# Minibinder variants against a DUF1320 protein

The target is a DUF1320 domain-containing protein from Moraxellaceae.

Target sequence: MSTYATIESMITRFGKEDLVEITDTEVPYTGEINESKLQAAIVSANSEVDAYLAKQMNVPTVLGSPFVQMMACDVARYHVALGNARVSERDEKRYDLAVKNLKAVNDGKIGIGASTNEVNAAPSINLAQMTSGRPSVFGNGLY

Starting binder sequence: MLEQDVEELIAMIEVMVLDDREGFEEEGKELIEKLRKGEATDEELESALDAFKRISPLRGKVEEAREVIEAIKRAAQ

Co-folded model of the target and the binder:
């Protein structure tokens, strides 16, 4: 399946110290990132992000976007908090915003290669714009 | 499209508002409001880019934000 969040991207997004704090939560403490716990949260998050981006599943510029990766990291952090049974108000707000943004990307409302105009900017061999349905010429402002 | 570009920038700023960048929260909320009205100044947009560099270490995201900001500046003419 698509890989959005990774351990490396989580470290880039949040920093090692933050990830130790939220994953190294059970005695005996190691002072290291609990990679098992983090990876489980990442797997859950990436599966959830795939579901949100169903309309974009074959659009590599969207699926590979650093913005989408960042939102997936925020979802993964939420899953870590759920596993700790300690979900803060900030965790919930961050998660809610990530879901909102991913749905907006899925719907083309955020412009990461998912522009609502891209099909109509030029004639397409895939044909709906050349012969039927929505007149693509209409978008050119002739009348 | 400019509306999609503005929404992308707003989404990035909303993330910055919620990150641990406490000094940016009020500035970010004000900038979002101005962006929705089409009233953000070039200086405010550059300030947002500078903040984005501090709290968004992913290289492609900074480049993406710069492109969006340039599109907004151009359309504001």
């Amino acid at each position: 399946m698509s890989t959005y969040a990774t351990i490396e991207s989580m470290i880039t997004r949040f920093g090692k110290e933050d990830l130790v704090e939220i994953t190294d939560t059970e005695v005996p403490y190691t002072g290291e990132i609990n990679e098992s716990k983090l990876q489980a949260a990442i797997v859950s998050a990436n599966s959830e992000v795939d579901a949100y981006l169903a309309k974009q599943m074959n659009v590599p510029t969207v699926l590979g976007s650093p913005f989408v990766q960042m939102m997936a990291c925020d979802v993964a952090r939420y899953h870590v908090a759920l596993g700790n049974a300690r979900v803060s108000e900030r965790d919930e707000k961050r998660y809610d915003l990530a879901v909102k943004n991913l749905k907006a990307v899925n719907d083309g409302k955020i412009g990461i290669g998912a522009s609502t105009n891209e099909v109509n900017a030029a004639p397409s061999i895939n044909l709906a714009q050349m012969t039927s349905g929505r007149p693509s010429v209409f978008g050119n402002g002739l009348y | 499209m400019l509306e999609q570009d503005v929404e992308e920038l707003i989404a990035m700023i909303e993330v910055m508002v919620l990150d641990d960048r406490e000094g940016f929260e009020e500035e970010g909320k004000e900038l979002i409001e101005k962006l929705r009205k089409g009233e953000a100044t070039d200086e405010e947009l550059e300030s947002a880019l500078d903040a984005f560099k501090r709290i968004s270490p992913l290289r492609g995201k900074v480049e993406e934000a710069r492109e969006v900001i340039e599109a907004i500046k151009r359309a504001a003419q």

All structures and effects on binding are computed estimates, and none has been tested by experiment.

## 1. Met1Leu

Met1, at the binder's N-terminus, has no lasting contact with the target. With Met1Leu, predicted binding is essentially unchanged. Leucine finds no steady partner either, which probably explains why the swap matters so little. The starting sequence remains the working design.

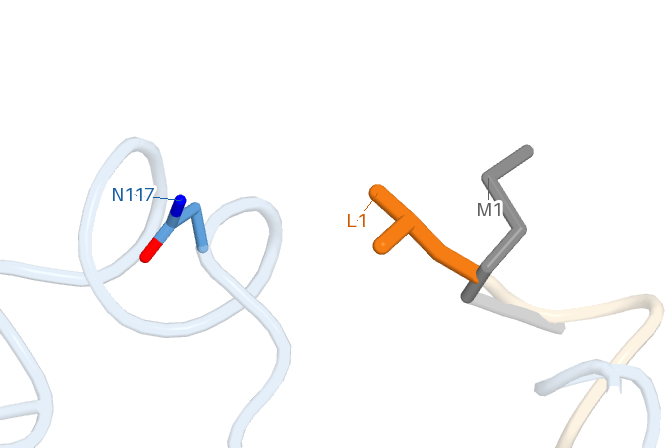
Met1Leu is shown with the old side chain in gray, the new one in orange and target Asn117 in blue. The close-ups each come from a single predicted structure, whose polar contacts are dashed; the text goes by what most predictions agree on, which may be fewer bonds.

## 2. Met1Gln + Asp19Lys

Met1Gln alters the same free end, while Asp19Lys replaces a helix 1 residue that forms salt bridges with target Arg13 and Arg94. The variant comes out behind in the prediction and cannot be placed reliably on the target. Lysine would plausibly be repelled by the arginines, although its effect is not isolated here.

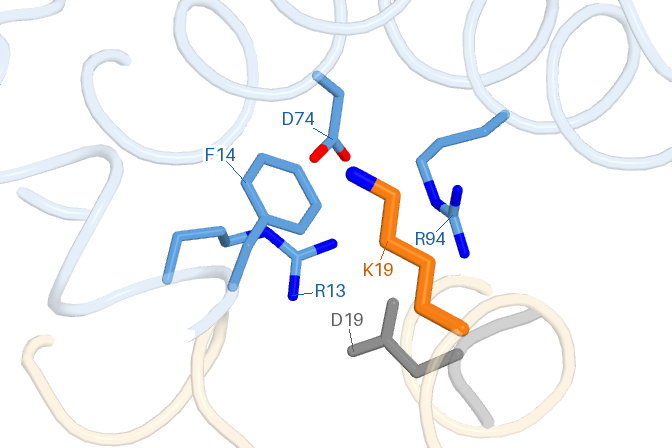
Asp19Lys is overlaid on the earlier pose beside target Arg13, Phe14, Asp74 and Arg94.

## 3. Gln4Glu + Arg36Lys

Binder Gln4, in helix 1, hydrogen-bonds to the backbone of target Gly108, whereas Arg36, in helix 2, makes no consistent contact. Together the mutations are predicted to weaken binding, and the binding mode becomes uncertain. Glutamate cannot donate a hydrogen bond as glutamine does, but either mutation could be responsible.

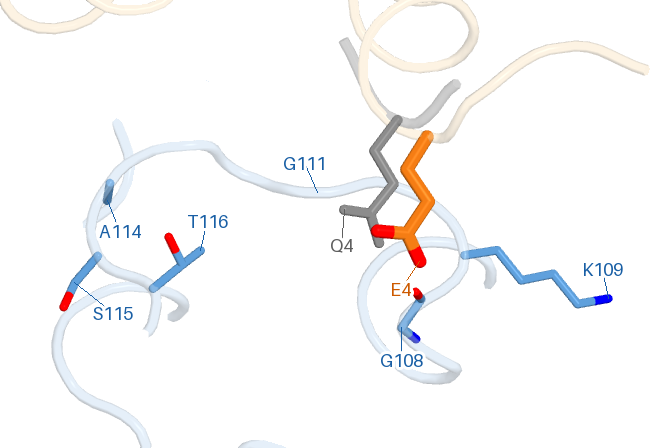
Gln4Glu appears among target residues including Gly108, Lys109 and Gly111.

## 4. Glu8Pro + Leu58Thr

In binder helix 1, Glu8 rests against target Ile110 and Ile112, and the binder's loop residue Leu58 lies against target Thr12 and Met70. Predicted binding is reduced, with no dependable arrangement of the complex. Proline may disrupt the helix, and the smaller, more polar threonine may cover the methionine less well.

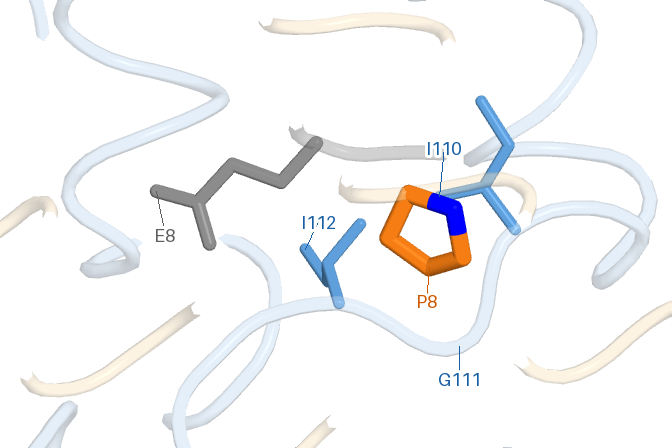
Glu8Pro is drawn with target Ile110, Gly111 and Ile112.

## 5. Asp19Gly

This mutation removes the binder carboxylate that pairs with target Arg13 and Arg94. Predicted affinity falls, and the binder's position is no longer well defined. No positive charge is introduced this time, so losing the salt bridges may be enough, though glycine could also loosen helix 1.

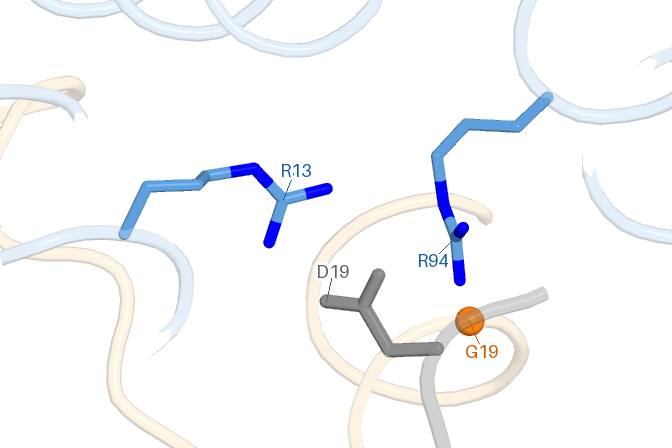
Asp19Gly is superimposed on the earlier pose near target Arg13 and Arg94.

## 6. Ser56Phe

Ser56 sits in a binder loop and only grazes target Met70. The variant comes out about level in the prediction and is not kept. Phe56 packs against target Arg13 and Met70, and the binder shifts on the target. The rearrangement may offset whatever the added packing provides.

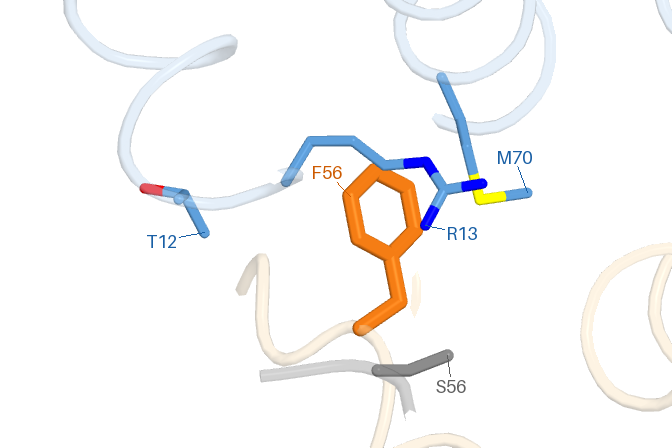
Ser56Phe is shown with target Thr12, Arg13 and Met70.

## 7. Asp19Pro

Proline now replaces binder Asp19, the charged partner of target Arg13 and Arg94. By the model, this variant is less likely to bind, and its contacts cannot be read with confidence. Proline may distort the helix, but the lysine, glycine and proline variants all lack the negative charge, which suggests a shared cause.

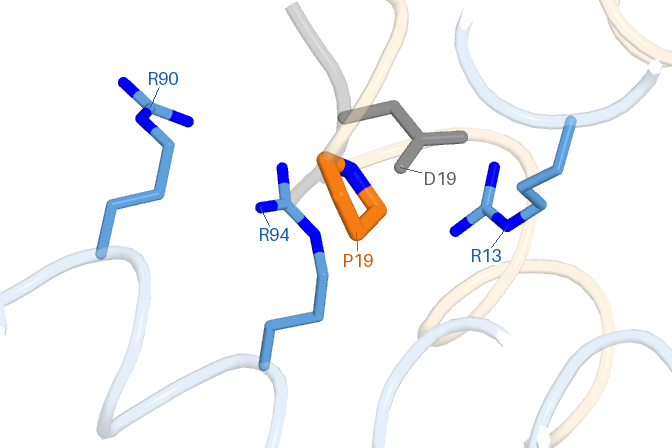
Asp19Pro is laid over the earlier pose with target Arg13, Arg90 and Arg94.

## 8. Glu8Asp + Glu14Met

Both mutations fall in binder helix 1. Glu8 touches target Ile110 and Ile112, while Glu14 lies along target Leu97 and forms a salt bridge with Lys100. The pair lowers predicted affinity and leaves the docking unresolved. Aspartate may bring its charge too near the isoleucines, and methionine cannot pair with the lysine; their separate costs are unknown.

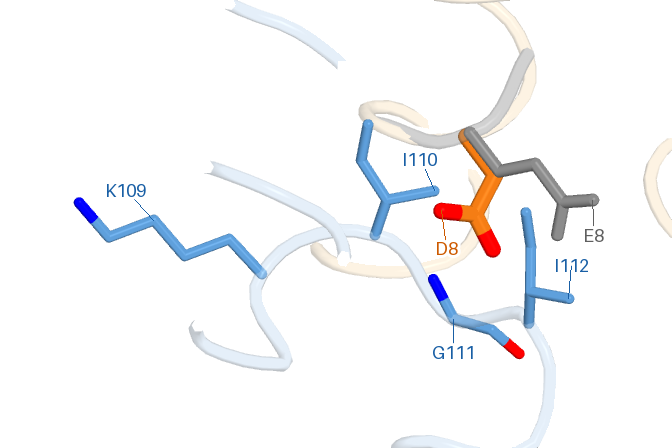
Glu8Asp is placed on the earlier pose beside target Lys109, Ile110, Gly111 and Ile112.

## 9. Gln4Asn + Leu18Trp

Binder Gln4 bonds to the target's Gly108 backbone. Farther along helix 1, Leu18 packs against target Lys93 and Leu97, and its backbone hydrogen-bonds to target Arg90. This combination is predicted to weaken binding, and no trustworthy complex emerges. Asparagine may fall short of its partner, or tryptophan may be too bulky for the leucine's space.

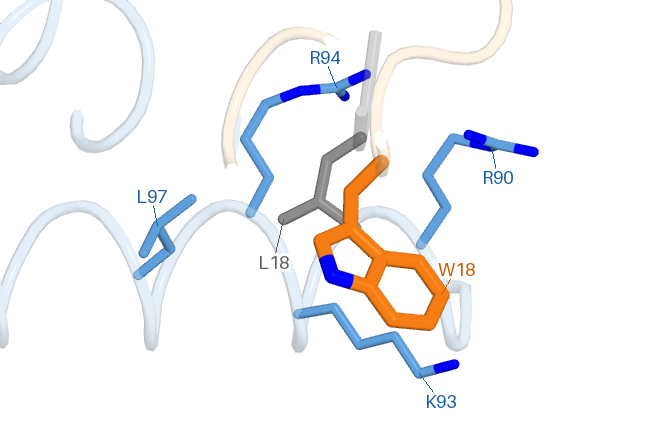
Leu18Trp is overlaid on the earlier pose among target Arg90, Lys93, Arg94 and Leu97.

## 10. Glu14Ile

Here binder Glu14, which contacts target Leu97 and Lys100, changes alone. Predicted binding is reduced, and the model cannot settle on a placement. Isoleucine, like methionine before it, offers nonpolar surface but no charge, suggesting that the salt bridge to Lys100 matters.

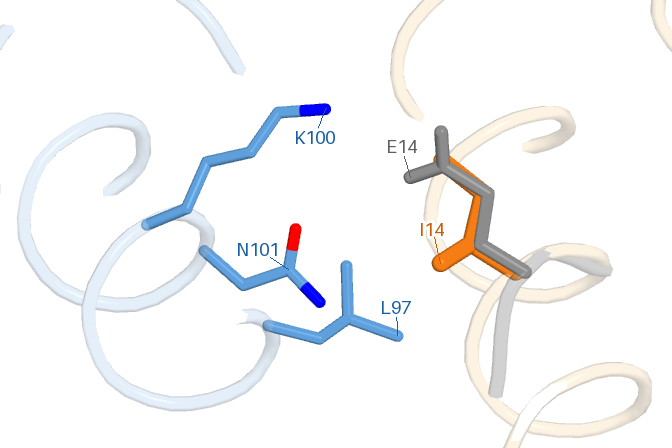
Glu14Ile is superimposed on the earlier pose with target Leu97, Lys100 and Asn101.

## 11. Ala11Thr

Ala11, in the middle of binder helix 1, sits against target Phe67. With threonine, the design falls behind in the prediction and its orientation becomes doubtful. A larger, branched side chain bearing a hydroxyl may fit poorly against the ring, and threonine also favors helices less than alanine does.

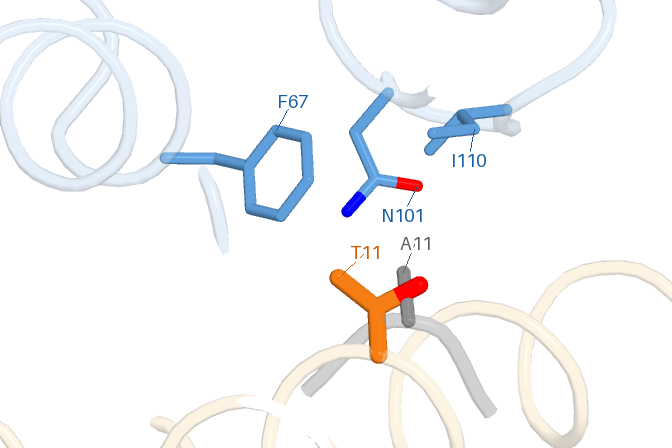
Ala11Thr appears beside target Phe67, Asn101 and Ile110.

## 12. Leu18Pro + Glu64Lys

Binder Leu18 engages target Arg90, Lys93 and Leu97, while Glu64, in helix 4, lightly brushes target Ser65, Pro66, Phe67 and Ile112. Predicted affinity drops, leaving no reliable interface to inspect. Proline could disturb both the leucine's packing and its backbone hydrogen bond, though the charge reversal may contribute. The starting sequence is still the working design.

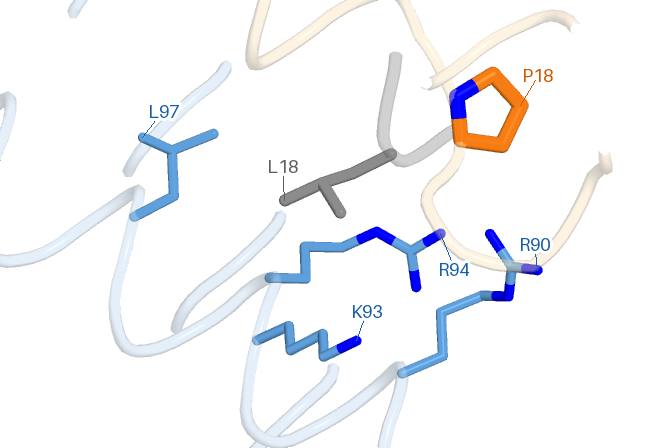
Leu18Pro is laid onto the earlier pose near target Arg90, Lys93, Arg94 and Leu97.

## 13. Met1Ser + Glu8Leu

Binder Met1 has no stable partner, and Glu8 lies against target Ile110 and Ile112. Predicted binding is greatly improved, and this variant becomes the working design.

The binder shifts, with Leu8 packing against target Phe67 and Ile110 and Ser1 just reaching target Ala114. Binder Lys61 and Glu64 both gain packing against target Pro66. Leucine probably suits this hydrophobic patch better than a carboxylate and, unlike proline, supports the helix. That makes Glu8Leu the likelier cause, but neither mutation is tested alone.

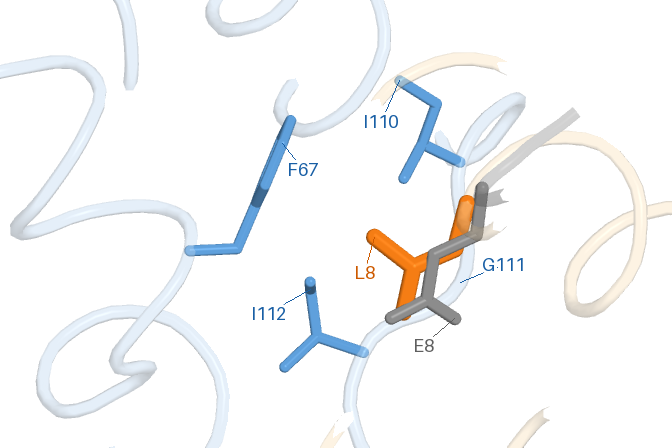
Glu8Leu is shown with target Phe67, Ile110, Gly111 and Ile112.

## 14. Val15Tyr + Glu64Gln

In the working design, Val15 of helix 1 contacts target Met70 and Met71. Binder Glu64 now rests on target Pro66 and hydrogen-bonds to Ser65 and the Phe67 backbone. The variant comes out far behind in the prediction and is set aside.

Tyr15 reaches target Phe67, Met70, Met71 and Leu97, but the binder moves and Gln64 holds no steady contact. Binder Asp19 trades its salt bridge with target Arg13 for one with Arg94, while binder Leu58 and Lys61 lose target Met70 and Pro66, respectively. The large ring may push the binder out of place, or glutamine may anchor helix 4 less well.

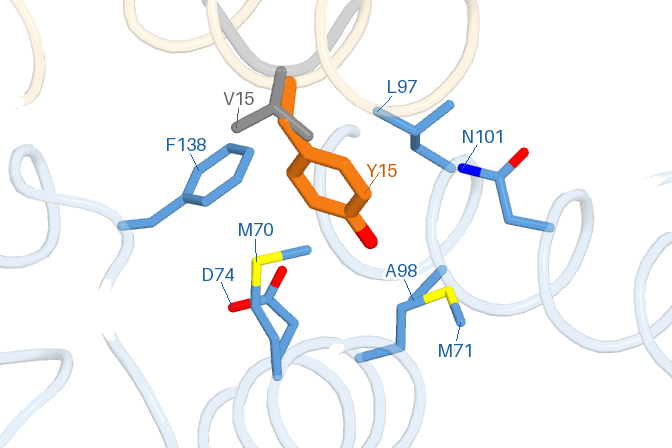
Val15Tyr is drawn, with the old binder laid onto the new pose, among target residues including Met70, Met71, Asp74 and Leu97.

## 15. Lys61Phe

Lys61, in binder helix 4, lies across target Pro66 and Met70. Predicted affinity rises sharply with phenylalanine, and the mutation joins the working design. Phe61 packs against target Met70, while binder Val15 loses its contact with that residue. The contacts alone do not explain so large a gain, but a rigid, uncharged ring plausibly suits the methionine better than a flexible lysine does.

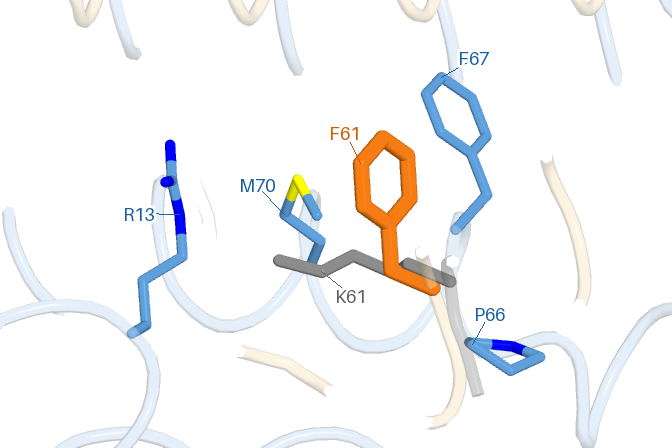
Lys61Phe appears with target Arg13, Pro66, Phe67 and Met70.

## 16. Arg21Pro

Binder Arg21, at the start of helix 2, leans against target Arg90. Arg21Pro is predicted to strengthen binding and is carried forward. Pro21 makes only glancing contact with Arg90, so the benefit may come from removing repulsion between like charges. Proline is also generally better tolerated at the start of a helix than within one.

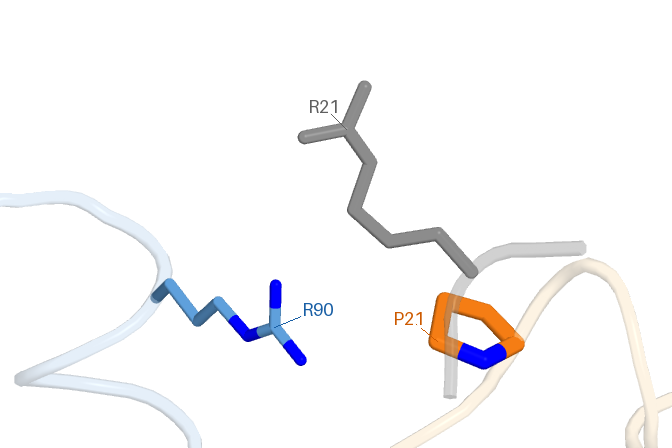
Arg21Pro is shown beside target Arg90.

## 17. Gln4Glu

Binder Gln4 hydrogen-bonds to the backbone of target Gly108 and also meets Gly111, through packing and a bond between backbones. Predicted binding is about the same with glutamate, so the working design keeps glutamine.

Glu4 loses the Gly108 bond but retains the Gly111 contacts, and binder Val15 gains packing against target Phe67. The Gly108 bond therefore seems dispensable here. The decline in variant 3 could reflect either its different background or the accompanying Arg36Lys.

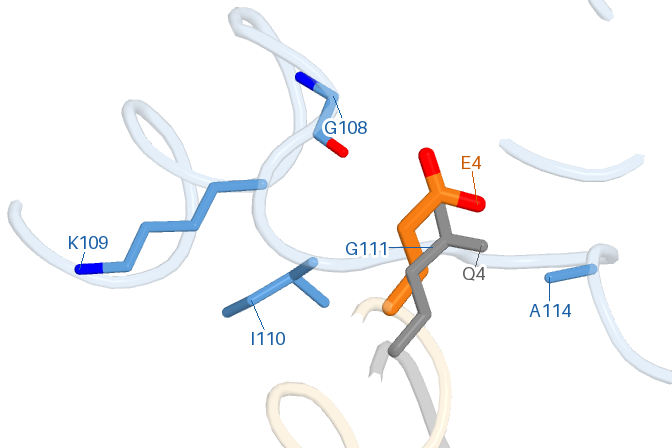
Gln4Glu is drawn with target Gly108, Lys109, Ile110, Gly111 and Ala114.

## 18. Glu3Ala

Glu3, early in binder helix 1, has only marginal contact with target Lys109. Alanine leaves predicted affinity essentially where it was and is not adopted. Ala3 skims the same lysine, suggesting that the charge at this edge position contributes little.

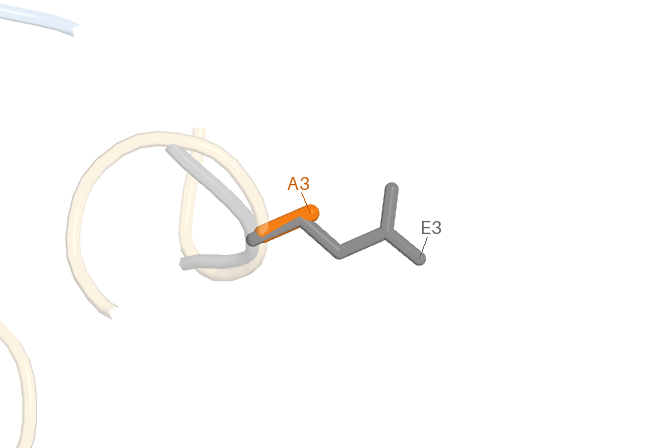
Glu3Ala is shown with no target residue near enough to draw.

## The resulting design

The best design is variant 16, which carries Met1Ser + Glu8Leu + Arg21Pro + Lys61Phe. It comes out far ahead of the start in the prediction, with a confidently modeled interface.

Final binder sequence: SLEQDVELLIAMIEVMVLDDPEGFEEEGKELIEKLRKGEATDEELESALDAFKRISPLRGFVEEAREVIEAIKRAAQ

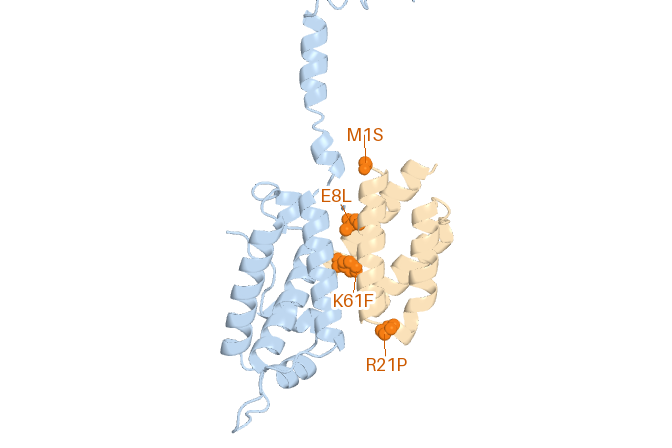
The final complex shows the target in pale blue and the binder in pale orange, with side chains that differ from the start as orange spheres.

## What the predictions favor for this target

The predictions favor nonpolar side chains over the target's hydrophobic surface. Binder Leu8, Ala11 and Met12 gather around target Phe67, with Leu8 also covering Ile110 and Ile112. Binder Met16, Leu58 and Phe61 meet target Met70, while binder Val15 and Leu18 pack against target Leu97. Size appears to matter: position 61 benefits from an aromatic ring, but alanine is preferred to threonine at 11, and the paired variants with large aromatics at 15 or 18 fare worse.

Around this patch, the model favors acidic residues facing the target's basic ones: binder Glu14 with target Lys100, and binder Asp19 with target Arg13 and Arg94. Near target Arg90, proline is preferred to arginine at binder position 21. Binder Gln4 and Glu64 add hydrogen bonds, although position 4 also accepts glutamate in the final background.

By these predictions, a design should avoid losing the negative charge at 14 or 19, leaving charged side chains against the hydrophobic patch, crowding the contact face of helix 1, or placing proline in that helix.